Target, a peptidase inhibitor I78 family protein from Sphingomonas: MTTVATYGLTAAAMIAALAGCATTPPPREPAGPCRVDEAVRMRYVGTRFRLPMRDEMRYATDSRIARVIRPGDITTQDFREDRLNILVDDARRVEGLRCG

Starting antibody Fv: VH: QVQLQESGPELVKPGASVKISCKASGYTFIKDEISWVKQSNGKSLEWIGIIDMLNGKTNYNQKFKGKATLTVDQASSTAYMQLNSLTSEDSAVYYCVREGSGEPKEDYWGQGTTLTVSS VL: DIVLTQSPSSIYASLGERVTLTCKASQDIDDELNWFQQKPGKSPKTLIYRASILIDGVPSRFSGGGSGQDYSLTISSLEFEDIGIYYCLQEAYNSDTFGGGTRLEIK

The site is rich in arginine: Arg48, Arg50 and Arg70 lie in loops, Arg54 in a helix, and Arg92 and Arg93 in a strand. It also offers helical Leu51 and Pro52 and an acidic patch at Asp89 and Asp90. Antibody residues are marked VH or VL, and unmarked residues are the target's. Numbering runs sequentially along each chain.

All structures and binding outcomes here come from computation, not experiment. Each trial is compared with the working design, the best so far.

## Trial 1

Problem: What does VH p.Glu103Arg + VL p.Glu91Pro do?

Solution: It ranks higher and becomes the working design. In CDR-H3, VH Arg103 reaches Pro71, where glutamate had no steady contact. In CDR-L3, VL Pro91 still packs against Arg92 but gives up salt bridges to Arg48 and Arg92, along with backbone hydrogen bonds. Those bridges appear dispensable.

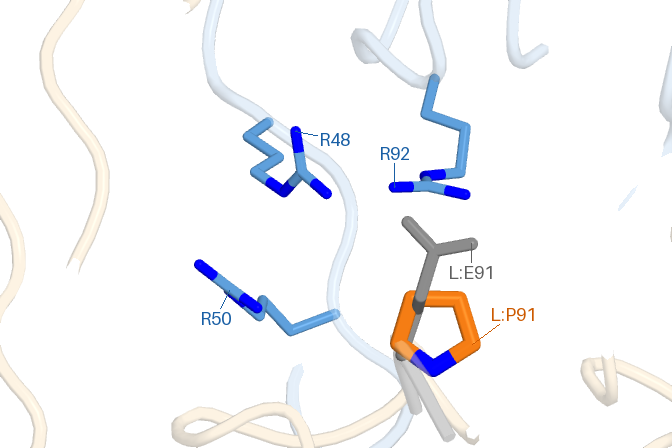
VL p.Glu91Pro beside Arg48, Arg50 and Arg92, with the old side chain gray, the new orange and target residues blue. In every panel, a dashed line is a polar contact in that particular model; a bond that most other predictions lack is treated as absent in the text.

## Trial 2

Problem: How does VH p.Lys31Arg + VL p.Arg50Pro fare?

Solution: Predicted binding is weaker, and the complex cannot be placed reliably. VH Lys31 paired with Asp89, while VL Arg50 lay against Arg70 and bridged to Asp73. Arginine preserves the first charge, so proline in CDR-L2 is the likelier problem.

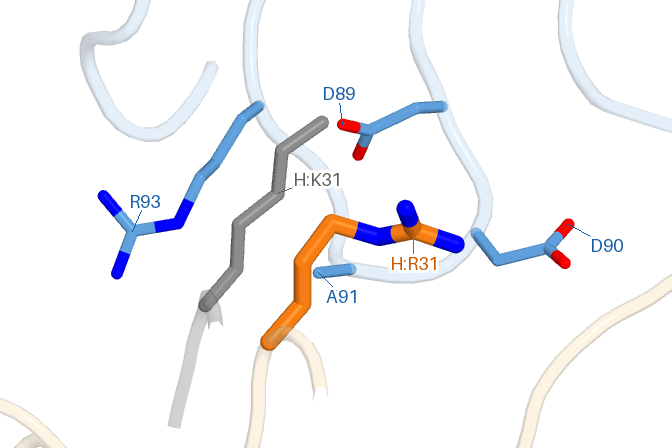
VH p.Lys31Arg near Asp89 and Arg93.

## Trial 3

Problem: What follows from VH p.Glu33Arg + VL p.Asp30Ser?

Solution: The variant ranks far lower, with no dependable pose. VH Glu33 paired with Arg48, and VL Asp30 with Arg54 and Arg70. Removing both acids while adding a positive charge probably invites repulsion.

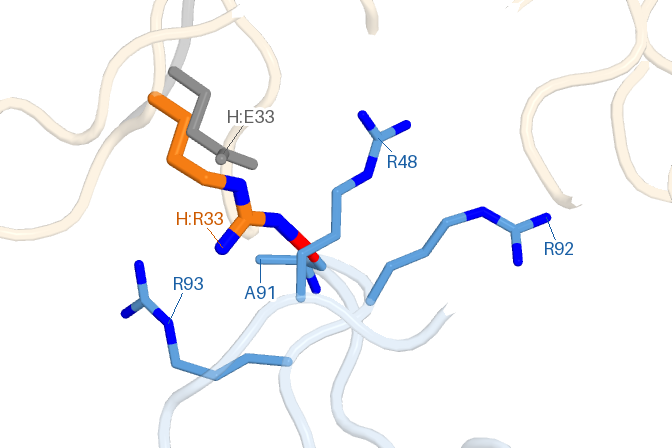
VH p.Glu33Arg near Arg48 and Arg93.

## Trial 4

Problem: How does VL p.Glu32Tyr + p.Pro91Trp + p.Asn94Met compare?

Solution: Predicted binding is much weaker and the docking uncertain. VL Glu32 bridged to Arg70, VL Pro91 rested on Arg92, and VL Asn94 grazed Arg50. Losing an acid while adding three large side chains may be too disruptive.

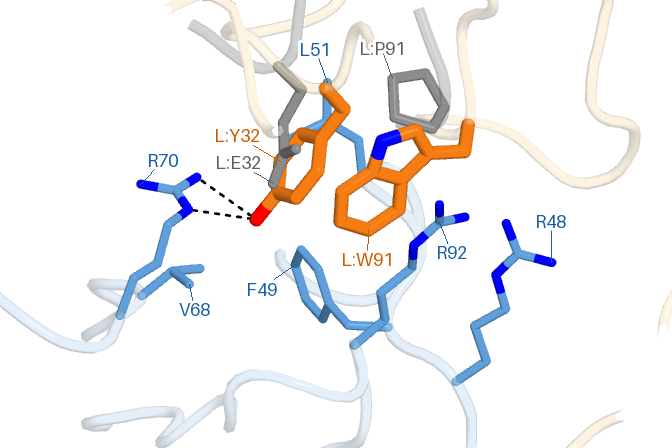
VL p.Glu32Tyr + p.Pro91Trp near Arg48, Arg70 and Arg92.

## Trial 5

Problem: What happens with VH p.Ile50Phe + p.Glu99Ile + VL p.Tyr93Pro?

Solution: It ranks far lower, without a credible pose. VH Ile50 only brushed the target, but VH Glu99 bridged to Arg48 and Arg92, and VL Tyr93 covered Leu51 and Pro52. Isoleucine cannot pair with arginine and proline offers less surface, so either could contribute.

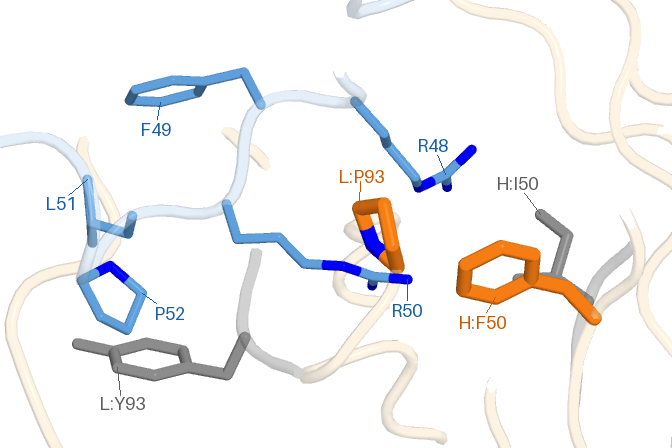
VL p.Tyr93Pro + VH p.Ile50Phe overlaid on the earlier pose, near Arg48, Leu51 and Pro52.

## Trial 6

Problem: Where does VH p.Gly100Gln + VL p.Tyr93Trp rank?

Solution: Lower. VL Trp93 keeps tyrosine's packing on Leu51 and Pro52 and the backbone hydrogen bond to Arg50. VH Gln100 skims Arg92, where glycine skimmed Asp90. The contacts do not explain the decline.

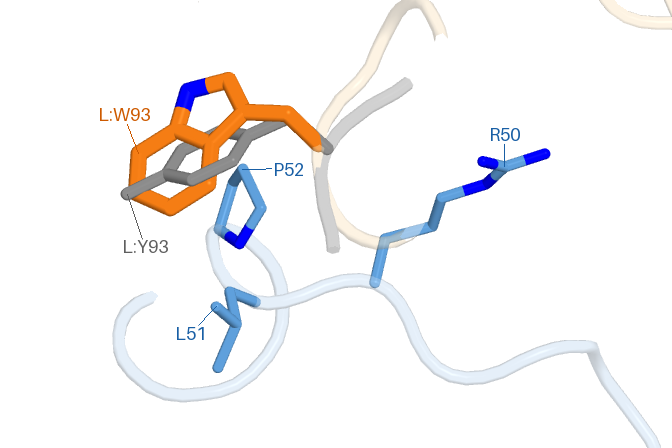
VL p.Tyr93Trp beside Arg50, Leu51 and Pro52.

## Trial 7

Problem: What is the effect of VH p.Lys105Asn + VL p.Ile29Trp?

Solution: Predicted binding is far weaker, and no clear pose emerges. VH Lys105 hydrogen-bonded to the Asp90 backbone, which shorter asparagine may not reach. VL Ile29 hardly met Leu51, and tryptophan there might distort CDR-L1.

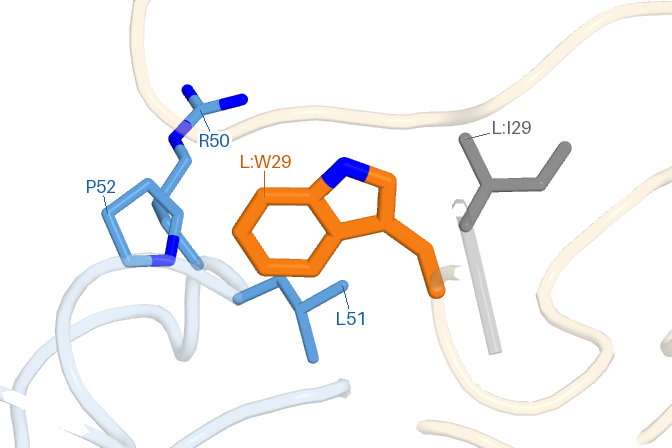
VL p.Ile29Trp overlaid on the earlier pose, near Leu51 and Pro52.

## Trial 8

Problem: What comes of VH p.Glu33Phe + p.Ser101Ala?

Solution: Predicted binding is stronger, and both are carried forward. In CDR-H1, VH Phe33 trades the Arg48 salt bridge for packing against Arg48 and Arg93, plausibly because a ring suits arginine's flat tip and hydrocarbon stem. VH Ala101 stays against Asp90, drops serine's Ala91 contact and gains a backbone-to-backbone hydrogen bond with Asp90. Their shares cannot be separated.

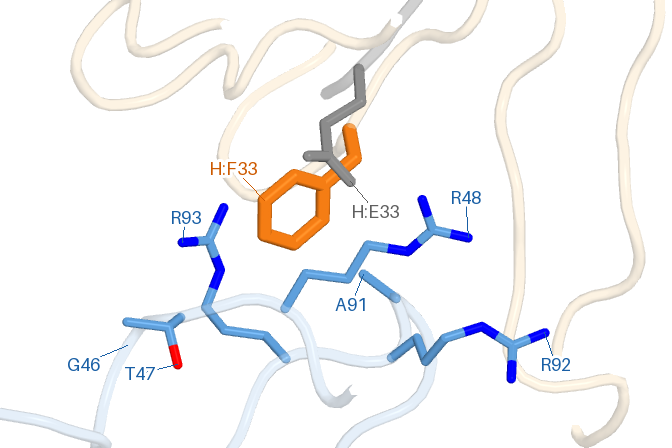
VH p.Glu33Phe near Arg48 and Arg93.

## Trial 9

Problem: How does VH p.Phe33Tyr + p.Ala101Ser + p.Lys105Ile perform?

Solution: It ranks lower. VH Tyr33 retains both arginine contacts and adds Ala91. However, VH Ser101 shifts to Asp89, losing the backbone bond to Asp90, and VH Ile105 cannot keep lysine's bridge to Asp90. These losses may matter, although VH Arg103 picks up an Asp90 bridge.

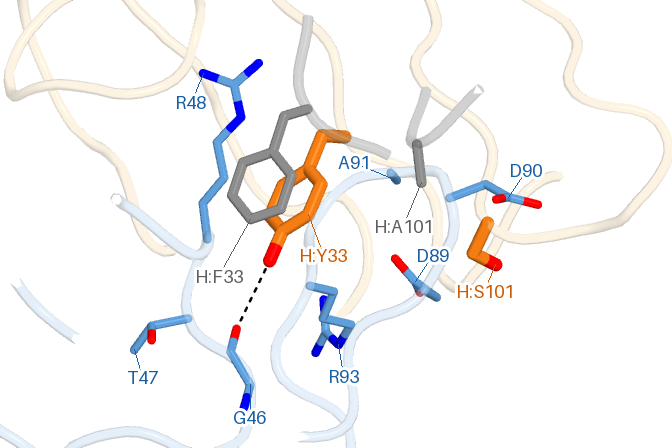
VH p.Phe33Tyr + p.Ala101Ser near Arg48, Asp90 and Arg93.

## Trial 10

Problem: What does VH p.Glu99Gln + VL p.Pro91Tyr change?

Solution: The ranking is about level, so the working design stays. VH Gln99 replaces the Arg48 salt bridge with a hydrogen bond. VL Tyr91 packs on Arg92, and backbone bonding moves from Arg48 to Arg50 and Arg92. A neutral polar partner for Arg48 seems adequate here.

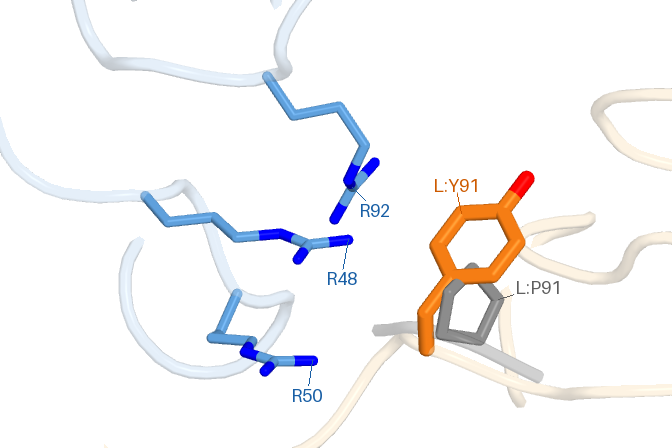
VL p.Pro91Tyr beside Arg48, Arg50 and Arg92.

## Trial 11

Problem: What results from VH p.Phe33Val + p.Arg98Leu + p.Ala101Val?

Solution: Predicted binding is essentially unchanged, and none is kept. VH Val33 touches Ala91 instead of the arginines, VH Val101 leaves Asp90, and neither residue at VH 98 makes steady contact. New bonds from VH Asn55 to Gly46, VH Asn59 to Arg50 and VH Arg103 to Asp90 may compensate.

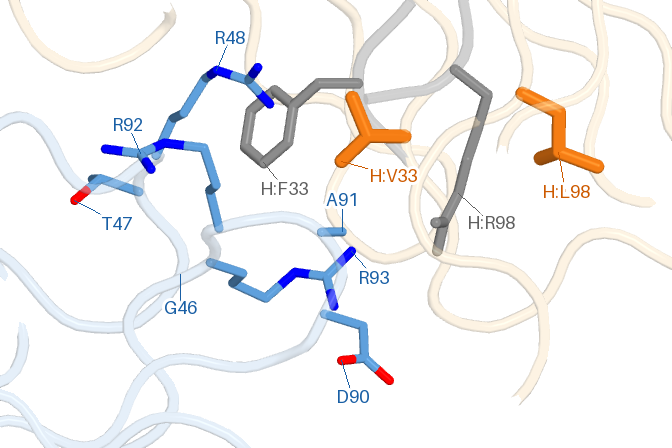
VH p.Phe33Val + p.Arg98Leu near Arg48, Ala91 and Arg93.

## Trial 12

Problem: How does VH p.Arg103Lys + VL p.Pro91Ser measure up?

Solution: Predicted binding is weaker. VH Lys103 loses arginine's light touch on Pro71 and Asp90, while VL Ser91 bonds to Arg92 instead of Arg48. VH Lys105 also stops packing on Asp90, so a looser CDR-H3 may be responsible.

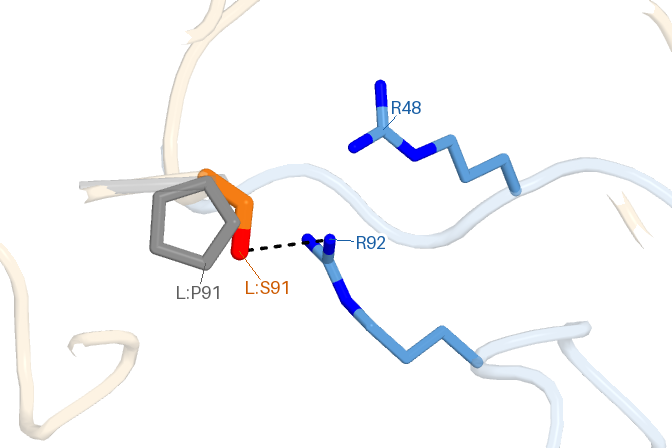
VL p.Pro91Ser beside Arg48 and Arg92.

## Trial 13

Problem: Where does VH p.Lys105Leu + VL p.Glu32Asp + p.Asn94Asp land?

Solution: It ranks about the same and is not adopted. VH Leu105 packs on Asp90 without lysine's salt bridge. The shorter VL Asp32 keeps Arg92 but loses Arg70, and VL Asp94, like asparagine, only grazes Arg50. Neither lost bridge appears essential in this combination.

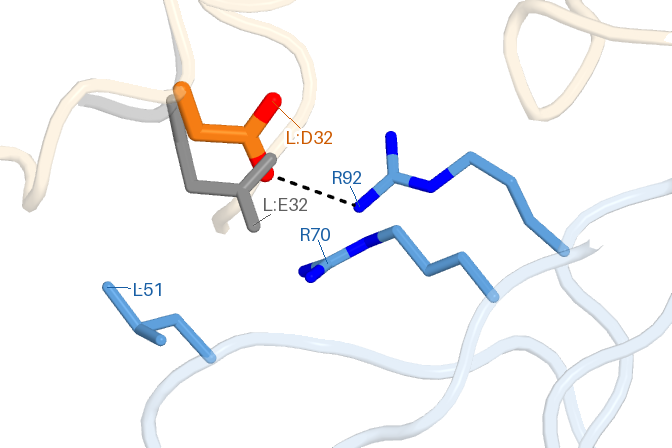
VL p.Glu32Asp near Arg70 and Arg92.

## Trial 14

Problem: What does VH p.Asp52Ser + VL p.Tyr93Leu + p.Asp96Ser bring?

Solution: Predicted binding is much weaker, with the placement unresolved. VH Asp52 paired with Arg93, VL Asp96 paired with Arg48, and VL Tyr93 lay over Leu51 and Pro52. Removing two acids and a ring probably takes away too much at once.

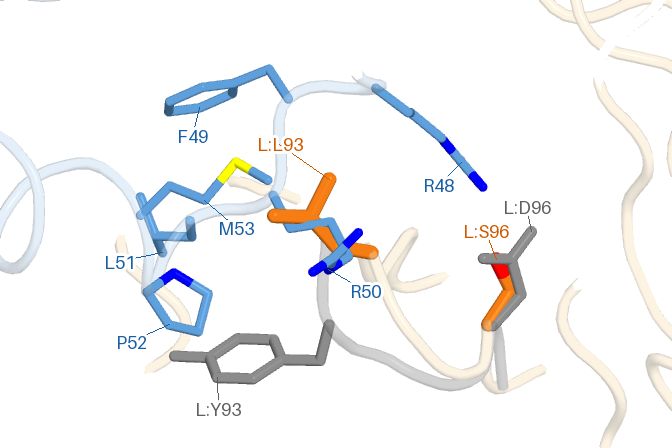
VL p.Tyr93Leu + p.Asp96Ser overlaid on the earlier pose, near Arg48, Leu51 and Pro52.

## Trial 15

Problem: How does VH p.Ile30Thr + p.Lys31Arg + VL p.Asn94Asp rank?

Solution: Higher, and all three join the working design. VL Asp94 turns a glancing contact with Arg50 into packing and a salt bridge, a plausible benefit that it did not show in trial 13. VH Arg31 keeps lysine's backbone bond to Arg93 despite their like charges, which further implicates proline in trial 2. VH 30 still has no steady contact.

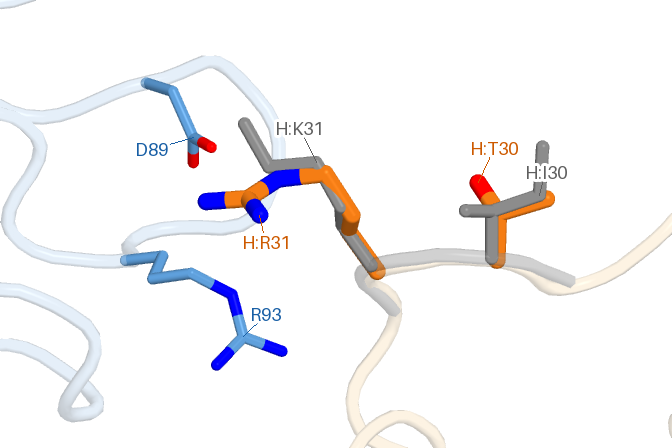
VH p.Lys31Arg + p.Ile30Thr near Asp89 and Arg93.

## Trial 16

Problem: What is the outcome of VH p.Gly100Asn + p.Pro104Gly + VL p.Ser95Pro?

Solution: Predicted binding is stronger, making this the working design. Direct contacts change little: VH Asn100 still brushes Asp90, VH Gly104 loses proline's faint touch there, and VL Pro95 newly grazes Arg50. Nearby, VL Pro91 and VL Tyr93 gain backbone bonds to Arg50, the former leaving Arg48, and VL Ala92 packs on Leu51. Altered loop shape may explain the gain.

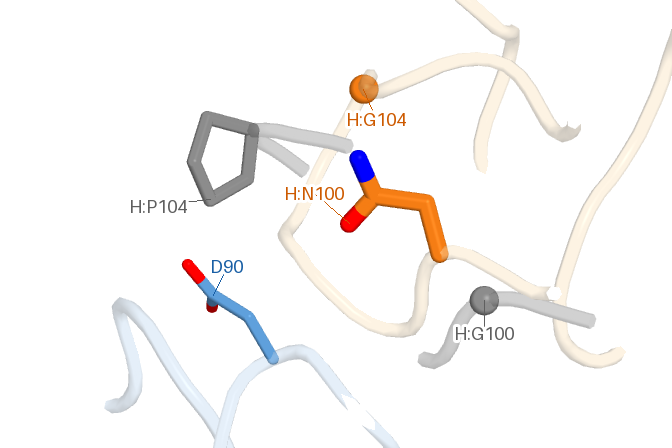
VH p.Gly100Asn + p.Pro104Gly near Asp90.

## Trial 17

Problem: What happens after VH p.Leu54Val + p.Glu99Gln + p.Gly102Asp?

Solution: The variant ranks far lower, and its pose is unreliable. VH Leu54 only skimmed Arg93. VH Glu99 bridged to Arg48, but glutamine was tolerated in trial 10. Suspicion therefore falls on VH Asp102, which replaces a flexible glycine with a negative charge near Asp90.

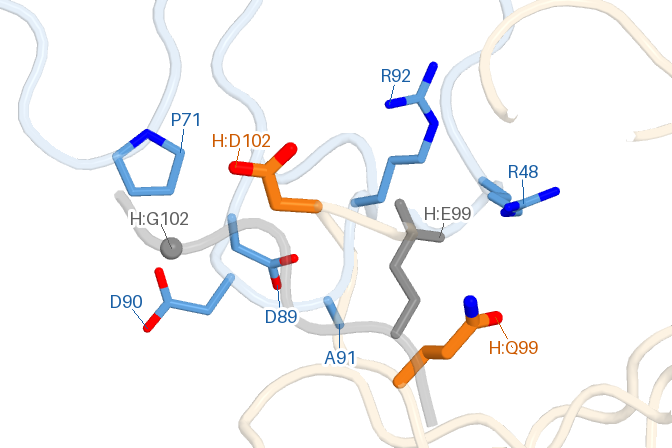
VH p.Glu99Gln + p.Gly102Asp overlaid on the earlier pose, near Arg48, Pro71 and Asp90.

## The resulting design

The best design combines trials 1, 8, 15 and 16. It ranks far higher than the start, with a confidently predicted interface.

Final sequence: VH: QVQLQESGPELVKPGASVKISCKASGYTFTRDFISWVKQSNGKSLEWIGIIDMLNGKTNYNQKFKGKATLTVDQASSTAYMQLNSLTSEDSAVYYCVRENAGRGKEDYWGQGTTLTVSS VL: DIVLTQSPSSIYASLGERVTLTCKASQDIDDELNWFQQKPGKSPKTLIYRASILIDGVPSRFSGGGSGQDYSLTISSLEFEDIGIYYCLQPAYDPDTFGGGTRLEIK

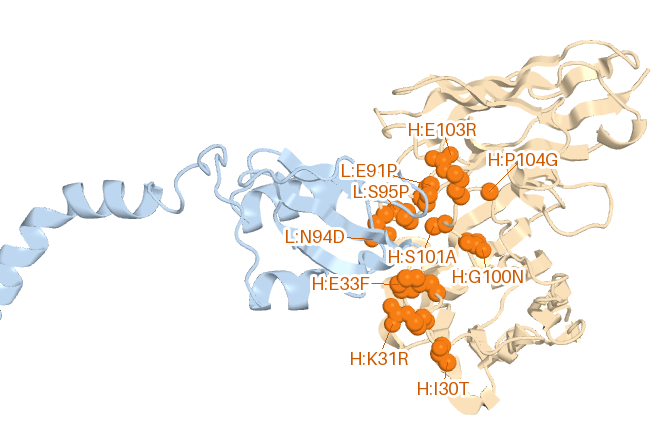
The final complex, with the target pale blue, the binder pale orange and side chains that differ from the start as orange spheres.

## What this target wants

The predictions favor acids facing the arginines: VH Asp52 at Arg93, VH Glu99 at Arg48, VL Asp30 at Arg54, VL Glu32 at Arg70 and Arg92, VL Asp94 at Arg50, and VL Asp96 at Arg48 and Arg50. A basic residue at VH 31 complements Asp89.

They also favor nonpolar packing, with VH Phe33 against Arg48 and Arg93, VL Pro91 against Arg92, VL Ala92 against Leu51, and VL Tyr93 over Leu51 and Pro52. Small VH Ala101 bonds to Asp90 through its backbone. Some latitude appears at VH 33, 99 and 101 and at VL 91.

They argue against removing several acids together, replacing VL Tyr93, or introducing arginine at VH 33, aspartate at VH 102, proline at VL 50 or tryptophan at VL 29. Every substitution was tried in combination, so these single-position lessons remain inferences.